The starting design is a 63-residue minibinder modelled against a DUF1415 domain-containing protein from Kingella.

Target sequence: MPHNPQPYLQATTEWLEKAVIGLNLCPFAKAPHNKGQIRIHVSFAKHLDAFLEDVDAEIRRLLDTPAETLETTLLVCATLFDDFLIFNDMLDAAEQAIEDNGATGIVQIAPFHPQFQFDGTDVDDIGNYTNRSPYPTLHFIREDSIEKAAQAFPDPAVIFERNIETLQKIGREGWEKLGISGCPIHHDKESAS

Starting binder: MKKYVYKIRARFVDEDGNKGRIQSFYFETREELEAFKEEVKNDPSYKEVEFFPPQIMPRFVEE

Predicted starting complex, target first:
């Protein structure tokens, strides 16, 4: 059966535009988005090994493609990692893939997940929404891009603190008014607990 | 407790030129990370240390 990536691409693009850019959660996202330099790719892998092949492919694509063409990649997981703790366990293997491809110091990975939760918070804490993408997602970031951004923001940790304040100011109602399409199953799982 | 940590990866080379595994080190503050880098650079036990760019990582639930 052919897979349809369009619902995942639409939801991820809405999240990127309305939350990440619209709430200024990543101040470095707007320019590459406007230049068409962000790749959003959907993985339909059904097993970890097949997913890690997708990870390898996206790492190599970044190594082989100039940043002016491809600044960064969002790898969206359509079929795996609904459970946030299982998603977190996978991150170790994804970091190993960076090393195995000789990309250490060149590419790094940032995680996003519908049930992202900062340690020491309630699952419903609005601050957790700073990293809640509509689907489990790996963000592949060029180290050169981070270095250039650091020249403008000497301590990028302030971005983490400011983002939490932003979410606290708009609240759950403000978040819901963004109208980002997402998987209802993740919301139902949070409510059922 | 902070919502994030500073992570740096490093590879140590001993006096005989043997390269170790890449290891991860975690710090609560940028100042602690920079102090670690200076301490290791000045440690005569290592012929060389290769540092990779630091990351800021969210502190998220793991169990």
């Amino acid at each position: 059966m052919p897979h349809n990536p369009q619902p995942y691409l639409q939801a991820t693009t809405e999240w990127l535009e309305k939350a990440v850019i619209g709430l200024n959660l990543c101040p470095f996202a707007k320019a590459p988005h406007n230049k068409g330099q962000i790749r959003i790719h959907v993985s339909f892998a059904k097993h970890l090994d097949a997913f890690l092949e997708d990870v390898d492919a996206e790492i190599r694509r970044l190594l082989d493609t100039p940043a002016e063409t491809l600044e960064t990649t969002l790898l969206v997981c359509a079929t795996l990692f609904d459970d946030f703790l299982i998603f977190n366990d996978m991150l170790d293997a994804a970091e190993q893939a960076i090393e195995d491809n000789g990309a250490t110091g060149i590419v790094q990975i940032a995680p996003f997940h519908p049930q992202f939760q900062f340690d020491g918070t309630d699952v419903d804490d609005i601050g957790n929404y700073t990293n809640r993408s509509p689907y489990p997602t790996l963000h592949f970031i060029r180290e050169d891009s981070i270095e250039k951004a650091a020249q403008a923001f000497p301590d990028p940790a302030v971005i983490f603190e400011r983002n939490i304040e932003t979410l606290q100011k708009i609240g759950r109602e403000g978040w819901e008014k963004l109208g980002i399409s997402g998987c209802p199953i993740h919301h139902d799982k949070e409510s059922a607990s | 407790m902070k919502k994030y940590v500073y992570k740096i990866r490093a590879r140590f080379v001993d006096e005989d030129g043997n390269k170790g595994r890449i290891q991860s080190f975690y710090f609560e503050t940028r100042e602690e990370l920079e102090a670690f880098k200076e301490e290791v650079k000045n440690d005569p036990s290592y012929k060389e240390v290769e540092f990779f760019p630091p990351q800021i990582m969210p502190r998220f639930v793991e169990e």

The binder lays its C-terminal stretch, from Gln55 to Val61, along the target's Gln108, Phe116 to Asp119, and Phe160, ending near Phe84 and Asn88. At the binder's other end, Lys3 and Tyr4 lie by the target's Phe118, Phe160 and Ile164, while Lys7 forms a salt bridge with Glu95. Throughout, residues numbered up to 63 are the binder's, and higher numbers are the target's.

All structures and binding changes here are computed, not measured. Each mutant is made from, and compared with, the current lead, initially the starting design.

We begin with Phe60→Tyr, in a loop where the phenylalanine rests against the target's Phe84, Asn88 and Phe116. Predicted binding resembles that of the current lead, which stays. Tyrosine touches the same residues, and its hydroxyl finds no partner.

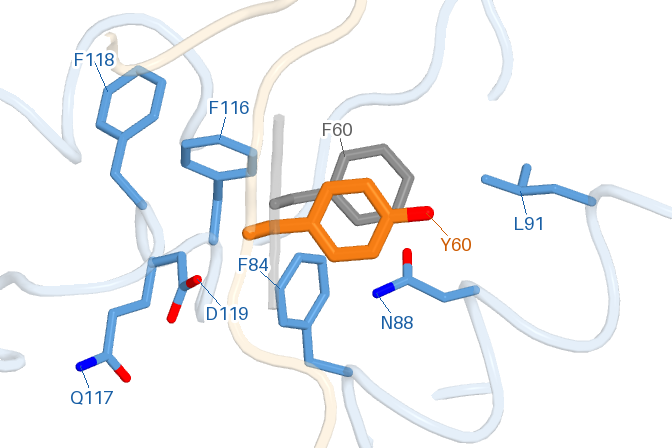
Phe60→Tyr near the target's Phe84, Asn88 and Phe116, with the old side chain gray, the new one orange and target residues blue. The close-ups each come from a single predicted structure, whose polar contacts are dashed; the text counts only contacts that most of the models share.

Next door is Val61→Trp. The valine contacts Phe84 and Gln117, and its backbone hydrogen-bonds to Asn88 and Gln117. Grafting on tryptophan leaves the modelled grip about the same, and valine stays. The larger residue keeps its hold on Gln117 but loses Phe84 and Asn88, suggesting that the backbone pairing matters more than added bulk.

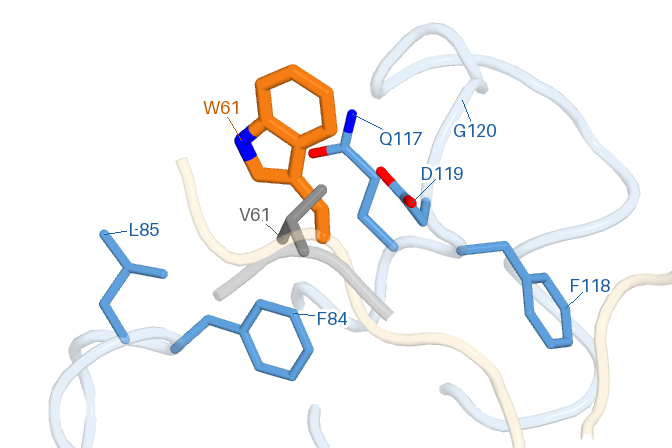
Val61→Trp beside the target's Phe84, Leu85 and Gln117.

Arg9→Phe alters a first-strand residue that only grazes the target's Glu95 and Thr104. This mutant is expected to fall short of the current lead and is set aside. It has no reliable modelled placement on the target. Losing a positive charge near acidic residues may be responsible.

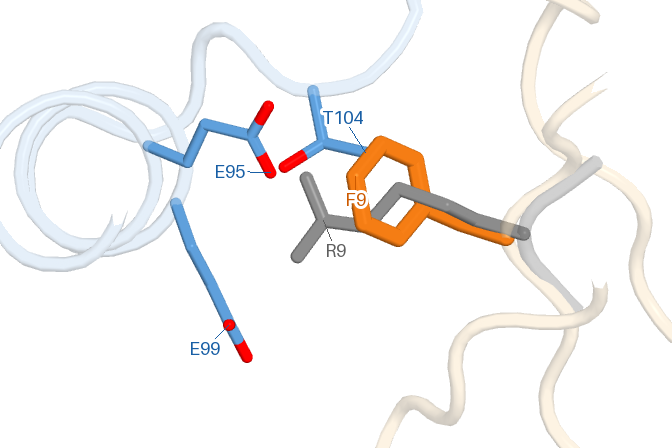
Arg9→Phe, overlaid on the current lead's pose, near the target's Glu95, Glu99 and Thr104.

Pro58→Ala changes a fourth-strand residue nestled among the target's Phe116, Phe118 and Phe160. Predicted binding trails the current lead, so proline stays. Again the binder's position becomes uncertain. Proline's ring offers a nonpolar surface to aromatic neighbours and restrains the backbone, and alanine probably supplies too little of either.

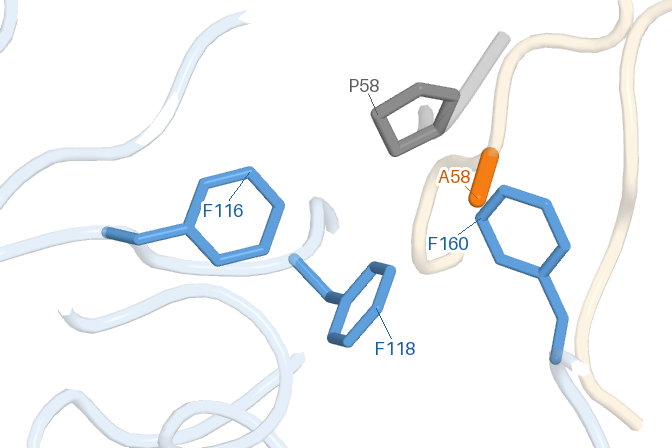
Pro58→Ala, overlaid on the current lead's pose, among the target's Phe116, Phe118 and Phe160.

Arg9→Gly removes the side chain that brushes Glu95 and Thr104. The modelled grip loosens, no dependable pose emerges, and arginine is retained. Since both a large ring and no side chain fare worse, arginine itself probably contributes, through charge or by supporting the fold, more than its faint contacts suggest.

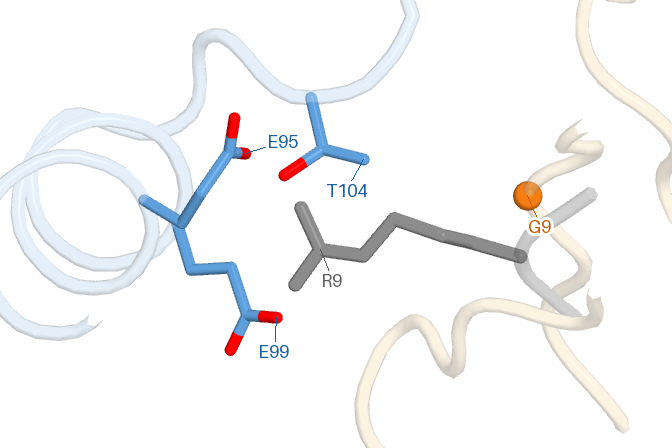
Arg9→Gly near the target's Glu95, Glu99 and Thr104.

Now take Pro53→Val, where the loop proline makes only passing contact with the target's Gly105 and Glu143. The mutant is expected to surpass the current lead, and replaces it. Valine sits against Glu143, Ile146 and Glu147, and its backbone hydrogen-bonds to Gln108 and Glu143. Unlike proline, it has a backbone NH to donate, which may help seat the loop and offset hydrogen bonds lost at Tyr4 and Gln55.

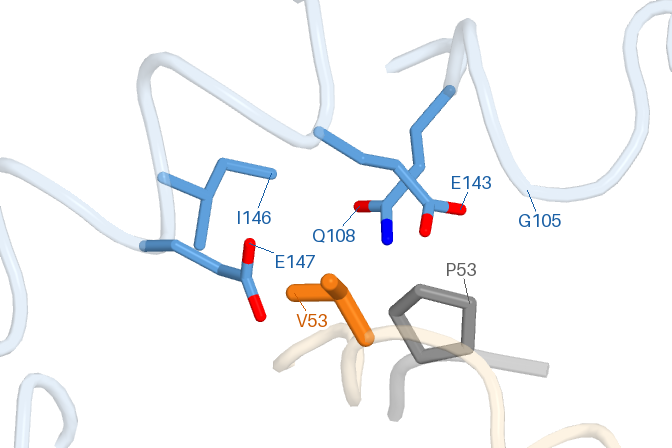
Pro53→Val beside the target's Gln108, Glu143, Ile146 and Glu147.

Ile22→Val shortens a loop residue that leans on the target's Thr104. Predicted binding exceeds that of the current lead, and valine is carried forward. It touches the same threonine, so the contacts do not explain the gain.

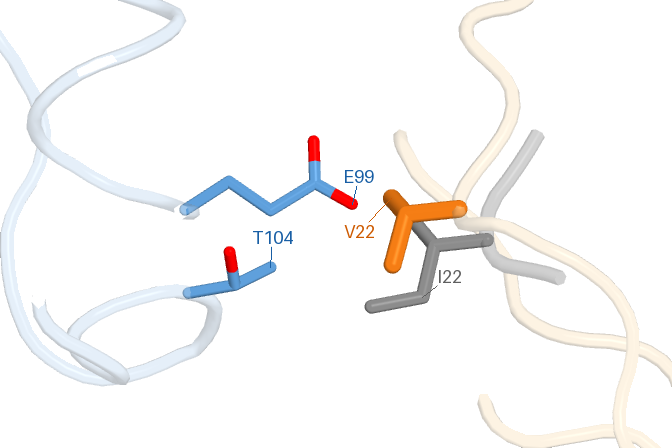
Ile22→Val near the target's Glu99 and Thr104.

Tyr4→Phe/Val22→Ile/Arg30→Lys/Arg59→His combines several substitutions. Beforehand, Tyr4 contacts Phe118 and Phe160, Val22 meets Thr104, helical Arg30 hydrogen-bonds to the Pro154 backbone, and Arg59 lies against Asp119, pairing backbones with it. Together they greatly loosen the modelled grip, and none is kept. Those contacts all survive, with Phe4 adding Ile164 and Lys30 adding Asp155, so neither the contacts nor any single substitution can be blamed.

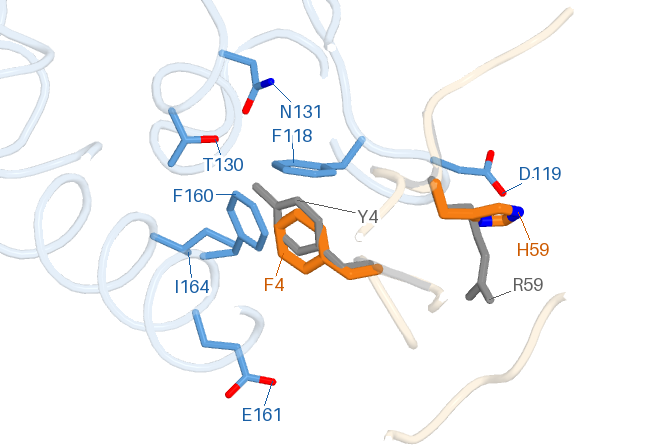
Tyr4→Phe and Arg59→His near the target's Phe118, Asp119, Phe160 and Ile164.

Val53→Pro puts proline back where valine engages Gln108, Glu143, Ile146 and Glu147. The mutant is expected to fall short of the current lead, so valine remains. Proline touches only Glu143 and lacks the backbone hydrogen bonds, reinforcing the inference that this site favors a free NH and a compact nonpolar side chain.

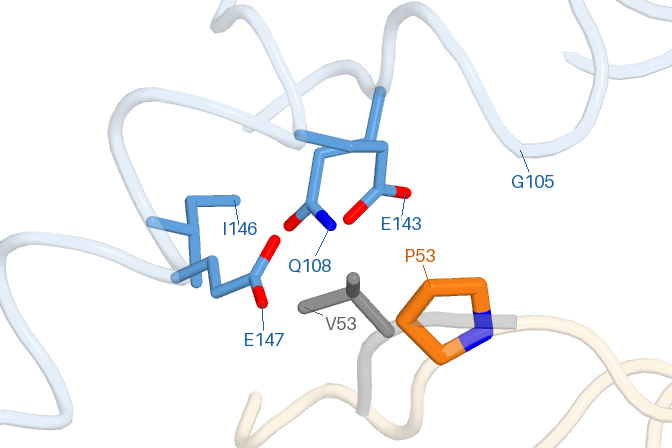
Val53→Pro beside the target's Gln108, Glu143, Ile146 and Glu147.

Arg59→Met changes the loop residue that lies against the target's Asp119 and pairs with its backbone. Predicted binding trails the current lead, and arginine stays. Methionine preserves the backbone hydrogen bond but no longer packs against the aspartate. A positive side chain plausibly suits that acidic neighbour better, although no salt bridge is modelled.

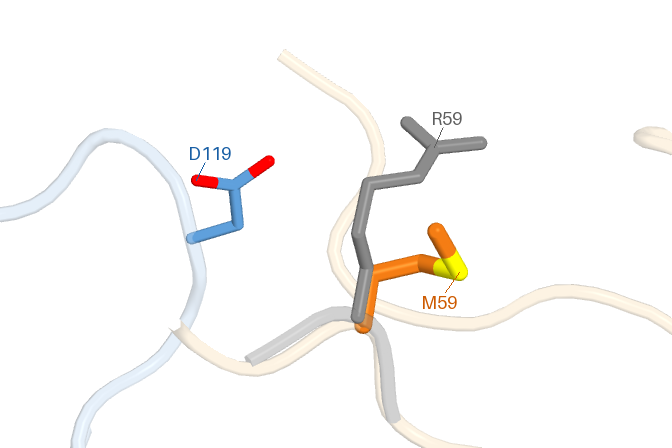
Arg59→Met beside the target's Asp119.

Phe60→Ser replaces the ring that now touches Phe84, Asn88, Leu91 and Phe116 with a small polar group. The substitution improves the modelled grip, giving a new lead. Serine retains only Phe84 and Phe116. More contact is evidently not always better: a small residue may let this loop settle more comfortably.

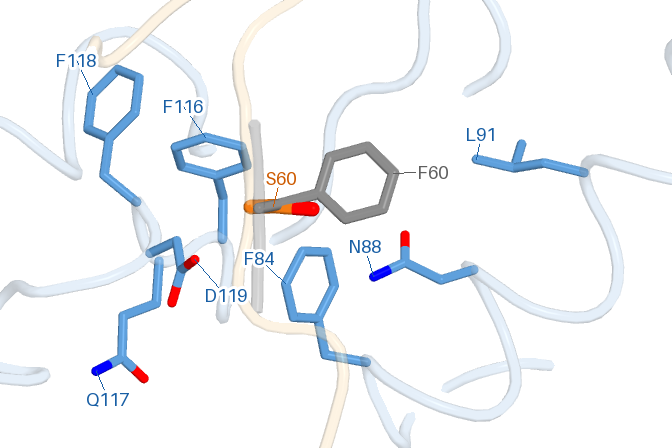
Phe60→Ser near the target's Phe84, Asn88, Leu91 and Phe116.

Ser60→Leu enlarges that same side chain beside Phe84 and Phe116. The mutant is expected to bind less well than the current lead and is dropped. Leucine reaches Asn88, but neighbouring Arg59 stops packing against Asp119. With serine ahead of leucine and phenylalanine, and tyrosine no better than phenylalanine, bulk here seems to be a burden.

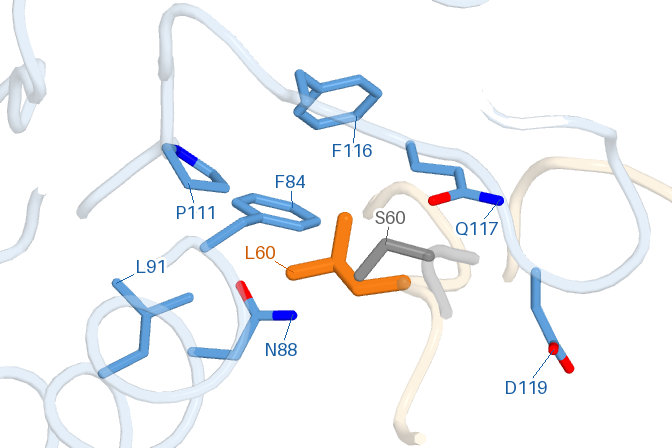
Ser60→Leu near the target's Phe84, Asn88, Phe116 and Asp119.

Consider Ala10→Val/Gln55→Arg/Ile56→Met/Glu63→Arg. Ala10 has no steady target contact, and terminal Glu63 skims Leu85. In the fourth strand, Gln55 touches Gln108 and hydrogen-bonds to the Ile109 backbone, while Ile56 rests on Ala157 and Phe160. Predicted binding surpasses the current lead, and the whole set is adopted.

Arg55 keeps the Ile109 bond and adds one to Gln108, Met56 extends to Pro156, and Arg63 settles against Leu85. Val10 makes no lasting contact, while Ser60 gains a hydrogen bond to Asn88. Longer reach and extra positive charge on an acidic target could both help, but no substitution can be credited alone.

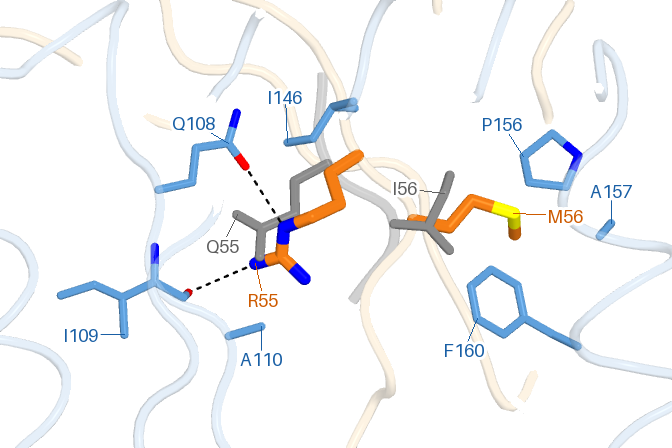
Gln55→Arg and Ile56→Met near the target's Gln108, Ile109, Pro156 and Phe160.

In Arg11→Pro/Arg30→Lys/Phe52→Tyr/Arg59→Lys, the outgoing Arg11 grazes Thr104, Arg30 bonds to the Pro154 backbone, Phe52 covers Thr104 and Gly105, and Arg59 lies along Asp119. The modelled grip loosens greatly, and the current lead stands. Pro11 and Lys30 have no steady target contact, Lys59 keeps only the backbone bond, and Tyr52 sits much as phenylalanine did. Proline may disrupt the first strand, or lysine may stand in poorly for arginine, but these effects cannot be separated.

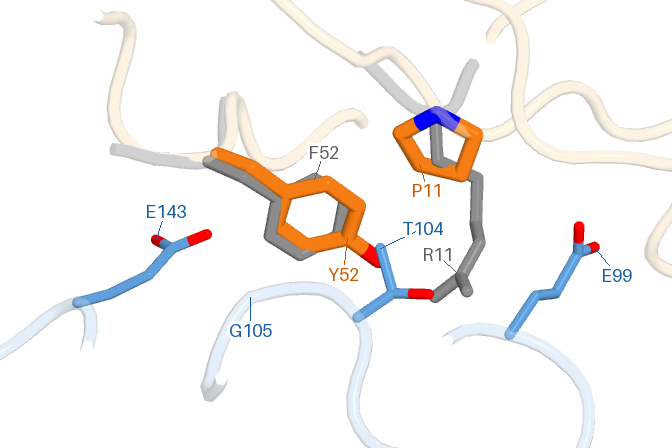
Phe52→Tyr and Arg11→Pro near the target's Thr104 and Gly105.

Met1→Ala trims the N-terminal residue, which scarcely meets the target's Asp119. The mutant is expected to roughly equal the current lead, and methionine stays. Alanine makes no regular contact, so little seems to depend on this side chain.

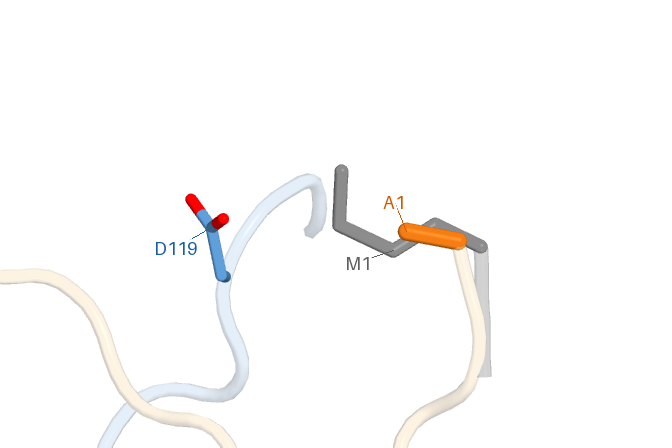
Met1→Ala near the target's Asp119.

Arg21→Tyr changes a loop residue with no consistent target partner. Predicted binding resembles that of the current lead, which is retained. Tyrosine finds no partner either, as fits a position outside the interface.

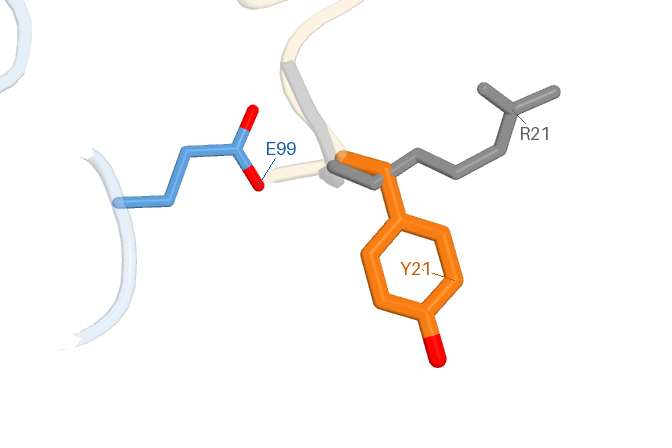
Arg21→Tyr near the target's Glu99.

Glu62→Arg reverses the charge of a tail residue that lightly touches the target's Leu85. The modelled grip is essentially unchanged, so glutamate stays. Arginine does form a salt bridge with Asp92, lie against Asn88 and hydrogen-bond to its backbone. Such bonds on a presumably exposed tail may barely repay the cost of shedding water and losing mobility.

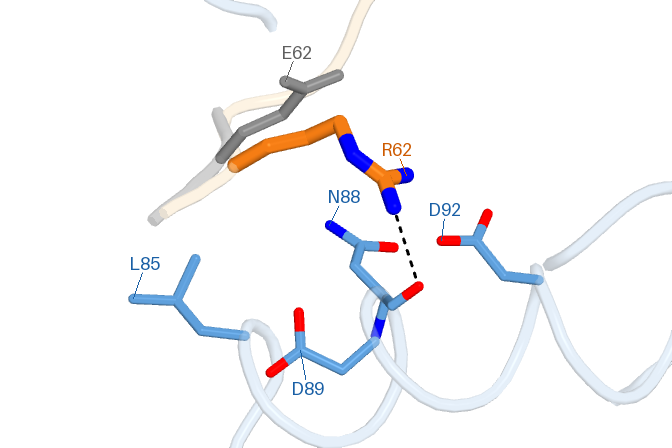
Glu62→Arg near the target's Leu85, Asn88 and Asp92.

The best design overall carries Ala10→Val/Ile22→Val/Pro53→Val/Gln55→Arg/Ile56→Met/Phe60→Ser/Glu63→Arg. It is predicted to bind far better than the starting design, with a confidently modelled interface.

Final binder: MKKYVYKIRVRFVDEDGNKGRVQSFYFETREELEAFKEEVKNDPSYKEVEFFVPRMMPRSVER

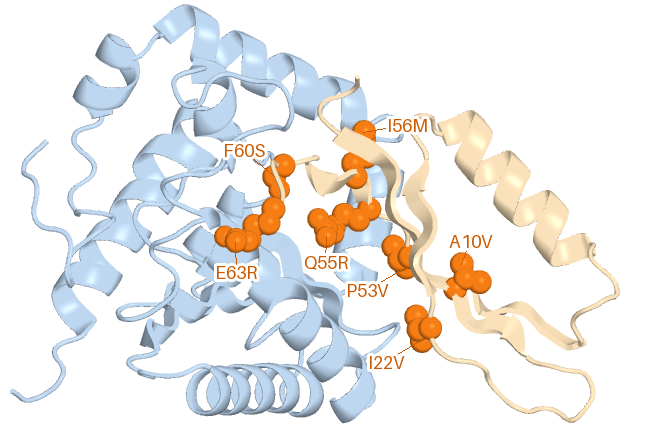
The final complex, with the target pale blue, the binder pale orange and side chains that differ from the start as orange spheres.

For this target, the predictions favor an extended binder segment held by backbone hydrogen bonds: position 53 to the target's Gln108 and Glu143, position 59 to Asp119, and position 61 to Gln117 and Asn88. Along it, they favor valine at 53, proline at 58 against the target's aromatic cluster, arginine at 59 and a small serine at 60. Arg55, Met56 and Arg63 are supported only as a group, together with Val10.

Elsewhere, valine is preferred to isoleucine at 22, and Arg9 is worth keeping: in the final model it joins Lys7 in forming salt bridges with the target's Glu95. Lys3, Tyr4, Arg30 and Phe52 also line the interface, though none was changed alone. The predictions argue against proline at 53, alanine at 58, methionine at 59, bulky residues at 60, and phenylalanine or glycine at 9. The substitutions tried at 1, 21, 61 and 62 offer no clear predicted gain.